User: The target is the flagellar export protein FliJ from Aliiroseovarius.

Target sequence: MKKQLQQLGEVSNMILDLKLADLQTVAQQIGALQAENQKVRRDQERRVHELGQTEMPDLAQYAGQDERWNAWVQTKIKARNIELAKLSAEREDRMAAARTAMGRAEVIKSLLKKKSI

Starting antibody Fv, numbered sequentially along each chain: VH: DVQLQESGPSLVKPSQTLSLTCSVTGDSITRKYWSWIRKFPGNRLEYMGYVSTVGLTSYNPSLKSRISITRDTSKNQYYLDLNSVTTEDTATYYCANEDGDYWGQGTLVTVSA VL: DIVLTQSPATLSVTPGNSVSLSCRASQSIKLALHWYQQKSHESPRLLIKYALLRESGIPSRFRGRGRGTRFRLSINSVETEDFGMYFCQQVLRKNRTFGGGTKLEIK

Co-folded model of the target and the binder:
């Protein structure tokens, strides 16, 4: 009885650790995509600054290339934002799983304390 | 209560794409992680990869250049595509959930000229 | 990748005797090991989760033990329906690799 309860405690703690690691993985993926979006925004700002300092003989041609680049950038940001929304939903599910695992581990820990008294 | 069923061709020619479907009943495929596993002649099991509750995937590094796992939530199905097959890809293919409680019956796919 | 080495490759036993199957991991996987049975022409059947927890419906003669890198599956008083393949699987990492299996056969 006590040995079986101790084994259940060990497994429940390990399951909690796994659920927390899954959550950390999703958080890292979210952070990486957000960092890519931030990098693209900084690159956009730098490009606008560089254009403001450039003396260009054919500004219409340069503006056309800039339009294609901006459209490409917005396509990439849109795709990453769709993926971020999916990861945010997964993060909520993994948070719920972690809360359940934590509650089970706390119940078993409490039962082990009662048995030792 | 949850049931999985593999379907697809049993014979595939070398260099072609092996494509399989797993049909899931008794639960929504958006509520669990779903995987593909294969068993080679000689009784060796190989974990191939999974698709998450939101459609994100992770693959066995040995297969990463050739494998694709996708899903269709409206049909409650998920899929395996394995590109550029050789005779070494001859195996029984299983769909299963992440926890390992539910498995399909398995489907033998032979890669032969 | 985490490599699981099962031994022996084949184990011959007379029904009624007890056996112990070994699974060794190339690095610590804590308790993150599952055991499966696969009989001929059947899908794998989950026996033990997380090294220690017997699944619902699995006879009490099956016991898992071990942690870290060394794991065992014990079968007390082997019955005729127990013959077949046994696999361990690590579930610590995303690439949930299997061991090579142990064939349990009648002596």
């Amino acid at each position: 009885m006590k040995k079986q309860l101790q084994q259940l405690g060990e497994v429940s703690n390990m399951i909690l650790d796994l659920k927390l690691a899954d959550l950390q993985t999703v958080a890292q993926q979210i952070g990486a995509l957000q960092a890519e979006n931030q990098k693209v925004r900084r690159d956009q700002e730098r490009r606008v600054h560089e254009l403001g300092q450039t003396e260009m003989p054919d500004l219409a041609q340069y503006a056309g290339q800039d339009e294609r680049w901006n459209a490409w950038v917005q396509t990439k940001i849109k795709a990453r934002n769709i993926e971020l929304a999916k990861l945010s939903a997964e993060r909520e599910d993994r948070m719920a799983a972690a809360r359940t695992a934590m509650g089970r581990a706390e119940v078993i820990k409490s039962l082990l304390k009662k048995k030792s008294i | 209560d949850v049931q999985l069923q593999e379907s697809g061709p049993s014979l595939v020619k070398p260099s072609q794409t092996l494509s399989l479907t797993c049909s899931v009943t008794g639960d929504s495929i958006t509520r669990k992680y779903w995987s593909w596993i294969r068993k080679f002649p000689g009784n060796r099991l190989e974990y191939m990869g999974y698709v998450s509750t939101v459609g994100l995937t992770s693959y066995n590094p040995s297969l990463k250049s050739r494998i694709s796992i996708t899903r269709d939530t409206s049909k409650n199905q998920y899929y395996l595509d394995l590109n550029s097959v050789t005779t070494e890809d001859t195996a029984t293919y299983y769909c299963a959930n992440e926890d390992g409680d539910y498995w399909g019956q398995g489907t033998l796919v032979t890669v032969s000229a | 990748d985490i490599v699981l080495t099962q031994s022996p490759a084949t184990l011959s036993v007379t029904p009624g005797n007890s056996v112990s199957l070994s699974c060794r991991a190339s690095q610590s996987i804590k308790l993150a090991l599952h055991w499966y049975q696969q009989k001929s022409h059947e899908s794998p059947r989950l026996l033990i989760k997380y090294a220690l927890l017997r699944e619902s419906g699995i006879p009490s003669r099956f016991r898992g033990r071990g942690r870290g890198t060394r794991f065992r599956l014990s079968i007390n008083s082997v019955e005729t329906e127990d013959f077949g393949m046994y696999f361990c699987q690590q579930v610590l990492r995303k690439n949930r690799t299997f061991g090579g299996g142990t064939k349990l056969e009648i002596k």

Advisor: All structures and binding effects here are computed predictions, not measurements.

User: What do VH Thr53Arg and VL Tyr50Phe do?

Advisor: VH Thr53, in CDR-H2, grazes target Asp93, while VL Tyr50, in CDR-L2, packs against target Val11, Met14 and Ile15. Predicted binding is improved, and this mutant becomes the template. Arg53 forms a salt bridge with Asp93, and Phe50 keeps the hydrophobic contacts. VH Ser52 gains a hydrogen bond to target Glu90, while VH Tyr33 loses one to target Arg94. The charge pairing plausibly helps, though neither mutation is isolated.

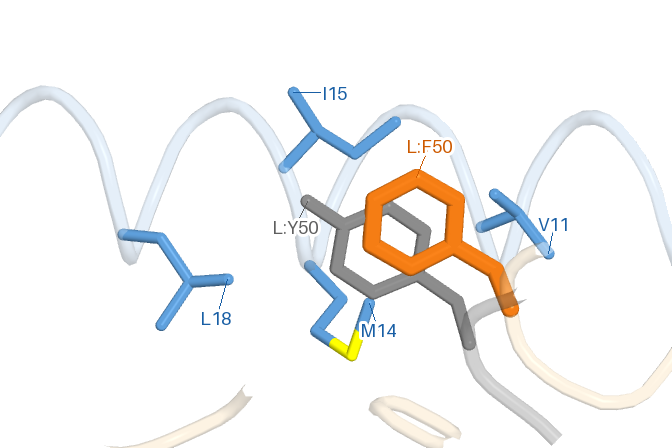
VL Tyr50Phe beside target Val11, Met14 and Ile15, with the old side chain gray, the new one orange and target residues blue. Here and below, any dashes link polar atoms that lie close in one sampled model; the text follows the consensus of the predictions, so the two can differ.

User: And VL Ala32Pro with VL Val91Tyr?

Advisor: Ala32, in CDR-L1, rests against target Met14; Val91, in CDR-L3, brushes target Leu18. The mutant ranks far worse. No reliable binding pose emerges, so contacts cannot explain it, but proline might distort the loop, or tyrosine crowd it.

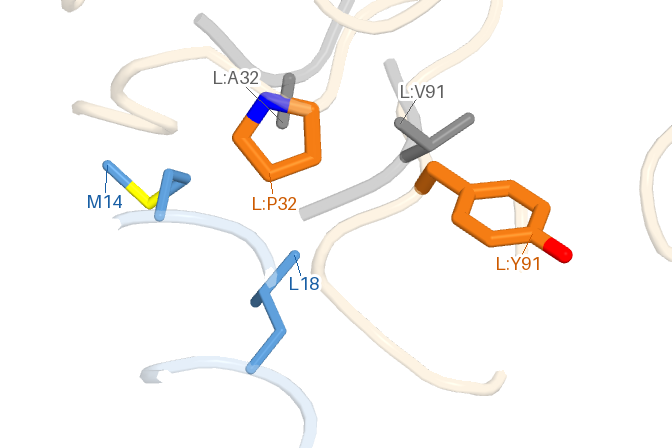
VL Ala32Pro and Val91Tyr near target Met14 and Leu18.

User: What about VL Lys30Arg and VL Lys94Gln?

Advisor: Lys30 scarcely reaches target Met14, and Lys94 lies near the like-charged target Arg94. This mutant is superior by the score and becomes the template. Arg30 packs against target Met14 and Asp17, forming a salt bridge with the latter, while Gln94 is neutral. Added attraction and relieved repulsion may both contribute.

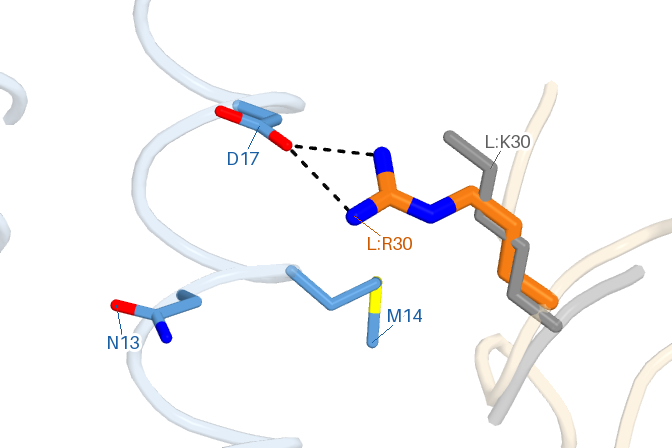
VL Lys30Arg near target Asn13, Met14 and Asp17.

User: How do VL Leu31Tyr and VL Ala32Leu fare?

Advisor: Leu31 covers target Glu10, Val11 and Met14, and Ala32 also meets Met14. Predicted binding is greatly reduced. The complex cannot be modelled confidently; perhaps there is too little room for the added bulk.

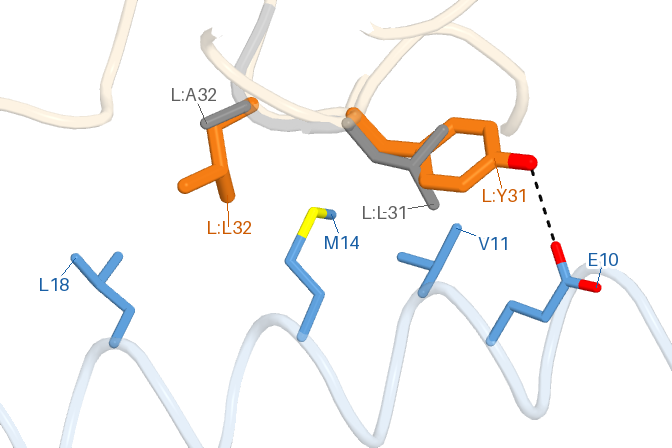
VL Leu31Tyr and Ala32Leu near target Glu10, Val11, Met14 and Leu18.

User: What about VL Leu31Ala with VL Leu92Trp?

Advisor: Leu31 lies across target Glu10, Val11 and Met14, whereas Leu92 skims target Leu18. The pair is predicted to impair binding. Trp92 packs against Met14 and Leu18, but Ala31 keeps only Met14, and VL Leu52 and Leu53 lose target Gln7 and Leu8, respectively. The lost packing seems to outweigh the gain.

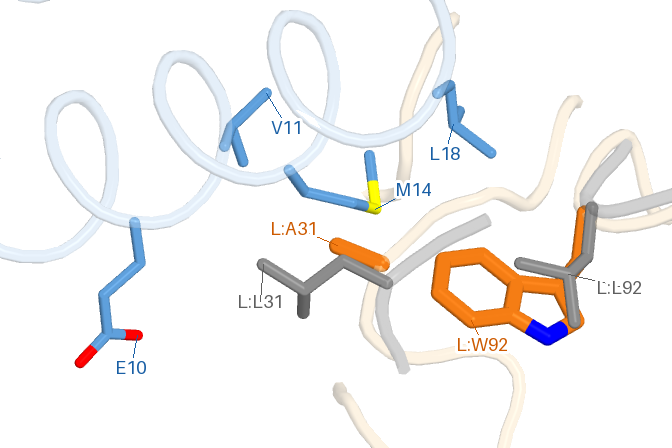
VL Leu31Ala and Leu92Trp near target Glu10, Val11, Met14 and Leu18.

User: And VL Ala32Phe with VL Leu52Met?

Advisor: Ala32 touches target Met14, and Leu52, in CDR-L2, touches target Gln7. The mutant is far inferior by the score. Without a trustworthy pose the cause is uncertain, but position 32 again looks cramped.

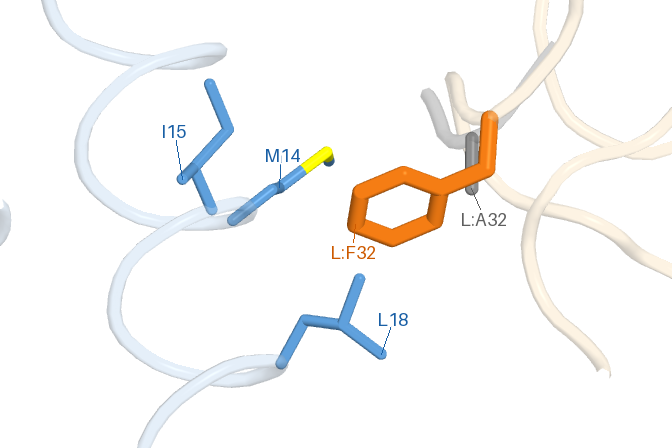
VL Ala32Phe near target Met14, Ile15 and Leu18.

User: What happens with VH Ser52Glu and VL Val91Ile?

Advisor: Ser52 hydrogen-bonds to target Glu90, and Val91 grazes target Leu18. This mutant ranks worse. Glu52 forms a salt bridge with target Arg94 but sits near Glu90's negative charge, while Ile91 stays peripheral. The pose shifts: VH Arg53 pairs with Glu90, VH Tyr33 trades Glu90 for target Asp22, and VH Val54 and Leu56 lose target Ala89 and Leu87. Repulsion may drive the rearrangement.

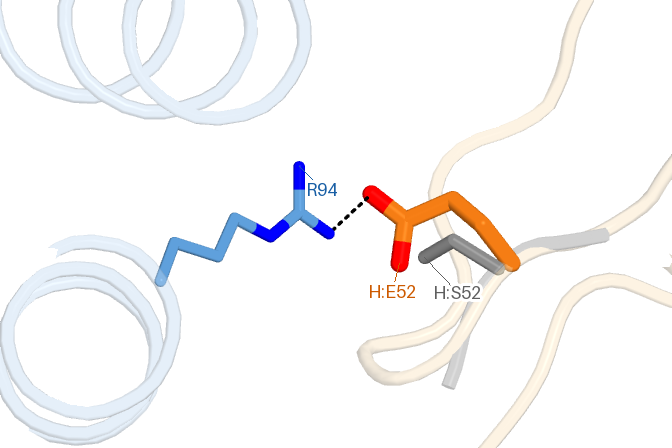
VH Ser52Glu near target Arg94, with the old binder laid onto the new pose.

User: How about VH Arg53Lys and VL Phe50Lys?

Advisor: Arg53 pairs with target Asp93; Phe50 covers target Val11, Met14 and Ile15. Predicted binding is sharply reduced, and no dependable pose is found. Lys53 preserves the charge, so the likelier cause is placing charged Lys50 on a hydrophobic patch.

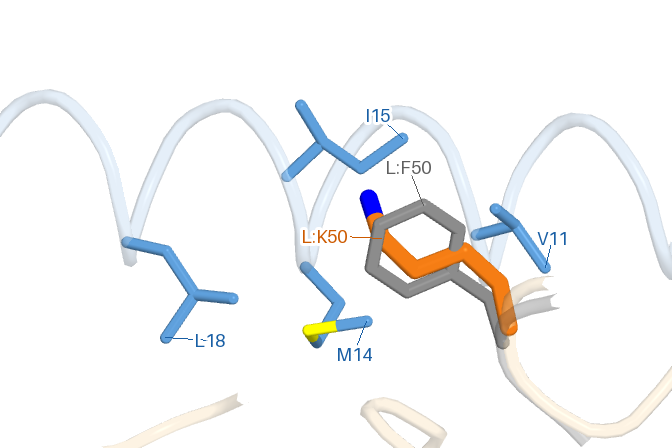
VL Phe50Lys near target Val11, Met14 and Ile15, with the mutant laid onto the template's pose.

User: And VL Leu31Tyr with VL Phe50Tyr?

Advisor: Both original residues touch target Val11 and Met14, with Leu31 also reaching Glu10 and Phe50 reaching Ile15. Predicted binding is essentially unchanged, so the template stays. Both tyrosines keep those contacts, and Tyr31 hydrogen-bonds to Glu10, though VL Leu53 loses Val11. Since Tyr31 fits here, Ala32Leu probably caused the earlier drop.

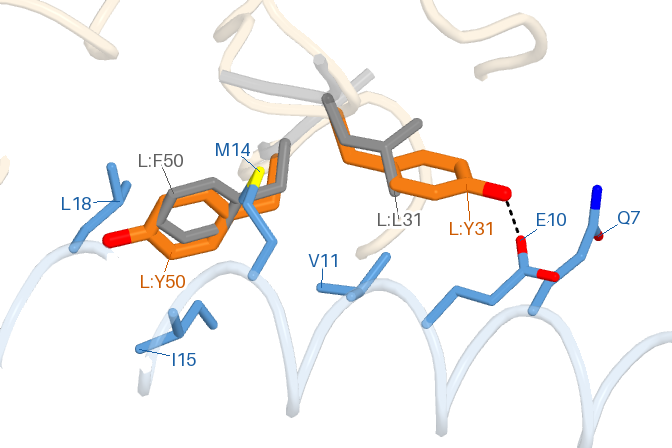
VL Leu31Tyr and Phe50Tyr near target Glu10, Val11, Met14 and Ile15.

User: What do VH Val54Ala and VL Ala32Pro do?

Advisor: Val54 packs against target Ala89 and Glu90, and Ala32 against target Met14. The mutant ranks far worse, with no convincing pose. Every replacement of Ala32 has gone this way, implicating that position, although each came with another mutation.

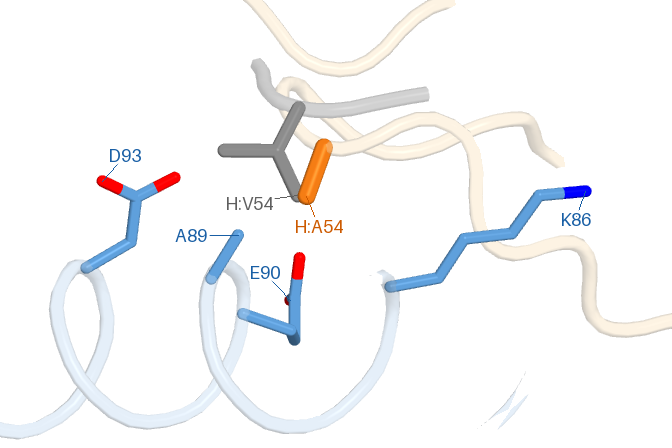
VH Val54Ala near target Lys86, Ala89, Glu90 and Asp93.

User: And VL Leu31Ala with VL Leu92Ser?

Advisor: Leu31 spans target Glu10, Val11 and Met14; Leu92 hardly meets target Leu18. The result is inferior by the score. Ala31 again retains only Met14, and Ser92 remains marginal. VL Leu52 loses target Gln7, though VH Tyr50 gains a hydrogen bond to target Arg94. Alanine appears too small at 31, whether position 92 is large or small.

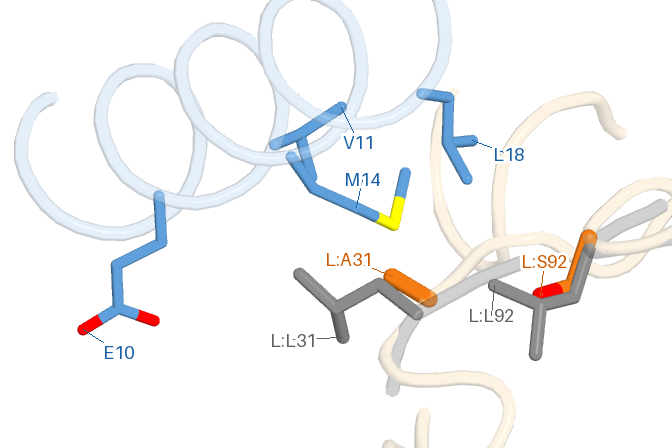
VL Leu31Ala and Leu92Ser near target Glu10, Val11, Met14 and Leu18.

User: What about VH Arg53Gly and VH Val54Ile?

Advisor: Arg53 makes the salt bridge to target Asp93, and Val54 touches target Ala89 and Glu90. These mutations are predicted to impair binding. Gly53 makes no lasting contact, and Ile54 packs against target Lys86 and Glu90. New contacts elsewhere, including a salt bridge from VH Glu98 to target Lys19, apparently cannot offset losing the Asp93 pairing and VL Leu31's contact with target Met14.

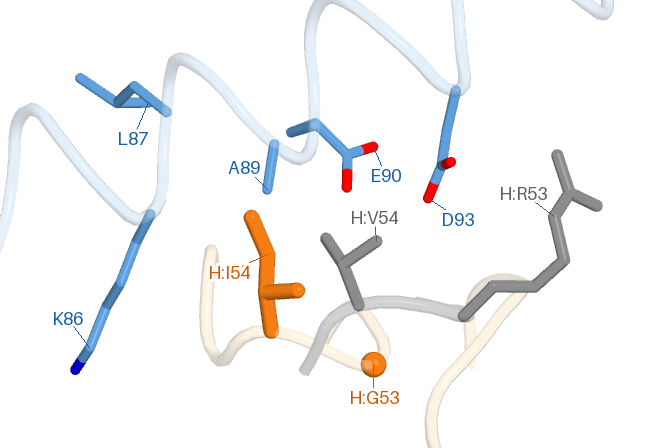
VH Val54Ile and Arg53Gly near target Lys86, Ala89, Glu90 and Asp93.

User: How do VH Leu56Tyr and VL Leu53Glu compare?

Advisor: Leu56 rests on target Leu87 and Glu90, and Leu53 on target Leu8 and Val11. The mutant ranks about level with the template, which is kept. Tyr56 preserves its packing and hydrogen-bonds to target Gln29, while Glu53 keeps only Val11. Gains and losses may cancel.

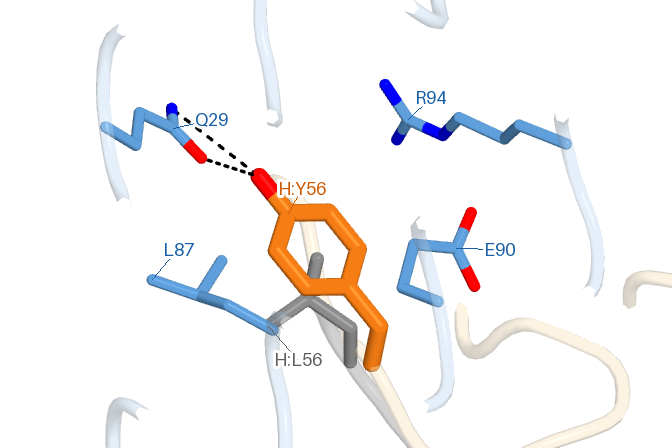
VH Leu56Tyr near target Gln29, Leu87, Glu90 and Arg94.

User: What if VH Arg53Thr and VL Phe50Tyr restore the starting residues?

Advisor: Arg53 pairs with target Asp93, and Phe50 sits on target Val11, Met14 and Ile15. Predicted binding is reduced. Thr53 offers Asp93 only a hydrogen bond, while Tyr50 keeps the packing. As Tyr50 was tolerated alongside VL Tyr31, the lost salt bridge is the likelier cause.

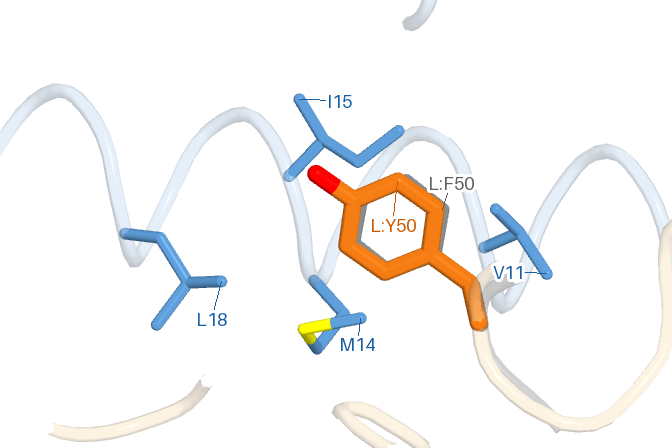
VL Phe50Tyr near target Val11, Met14, Ile15 and Leu18.

User: And VH Val54Thr with VL Leu92Met?

Advisor: Val54 contacts target Ala89 and Glu90; Leu92 brushes target Leu18. The pair is predicted to improve binding and is carried into the template. Thr54 hydrogen-bonds to Glu90 and packs against it and target Asp93, while Met92 remains peripheral. A hydroxyl on a valine-sized side chain probably suits this acidic surface, though its effect is not isolated.

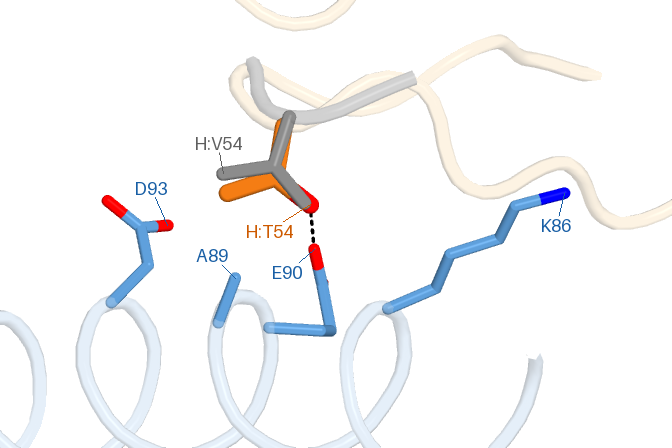
VH Val54Thr near target Lys86, Ala89, Glu90 and Asp93.

User: What do VL Leu31Tyr and VL Phe50Tyr do on this template?

Advisor: Leu31 still covers target Glu10, Val11 and Met14, and Phe50 covers Val11, Met14 and Ile15. Predicted binding is again about the same, so neither is adopted. The tyrosines preserve the packing, but Tyr31's hydrogen bond to Glu10 may be offset by VL Leu53 losing Val11.

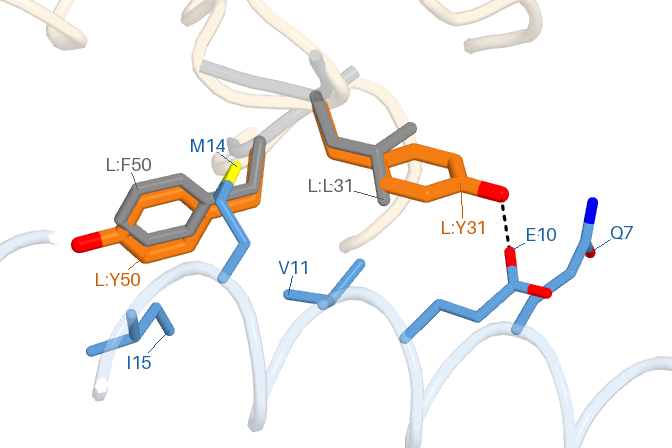
VL Leu31Tyr and Phe50Tyr near target Gln7, Glu10, Val11, Met14 and Ile15.

User: Which design is best overall?

Advisor: The one carrying VH Thr53Arg and Val54Thr with VL Lys30Arg, Tyr50Phe, Leu92Met and Lys94Gln. It ranks far better than the start, with a moderately confident predicted interface.

Final sequence: VH: DVQLQESGPSLVKPSQTLSLTCSVTGDSITRKYWSWIRKFPGNRLEYMGYVSRTGLTSYNPSLKSRISITRDTSKNQYYLDLNSVTTEDTATYYCANEDGDYWGQGTLVTVSA VL: DIVLTQSPATLSVTPGNSVSLSCRASQSIRLALHWYQQKSHESPRLLIKFALLRESGIPSRFRGRGRGTRFRLSINSVETEDFGMYFCQQVMRQNRTFGGGTKLEIK

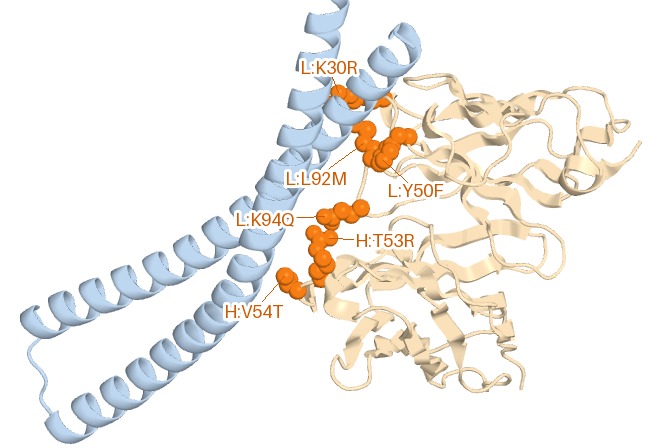
The final complex, with the target pale blue, the binder pale orange and side chains that differ from the start as orange spheres.

User: What does this target want from a binder?

Advisor: The predictions favor matching two helical surfaces. Around target Val11, Met14 and Ile15, they favor hydrophobic cover: leucine or tyrosine at VL 31, an aromatic ring at VL 50 and a small alanine at VL 32. VL Arg30 and framework Arg67 pair with the flanking target Asp17 and Glu10.

Around target Glu90 and Asp93, they favor arginine at VH 53 and hydroxyls from VH Tyr33, Ser52 and Thr54, with leucine or tyrosine at VH 56 against target Leu87.

Although inferred from paired mutations, the changes to avoid are proline or bulk at VL 32, alanine at VL 31, lysine at VL 50, an acid at VH 52 and loss of the salt bridge from VH 53.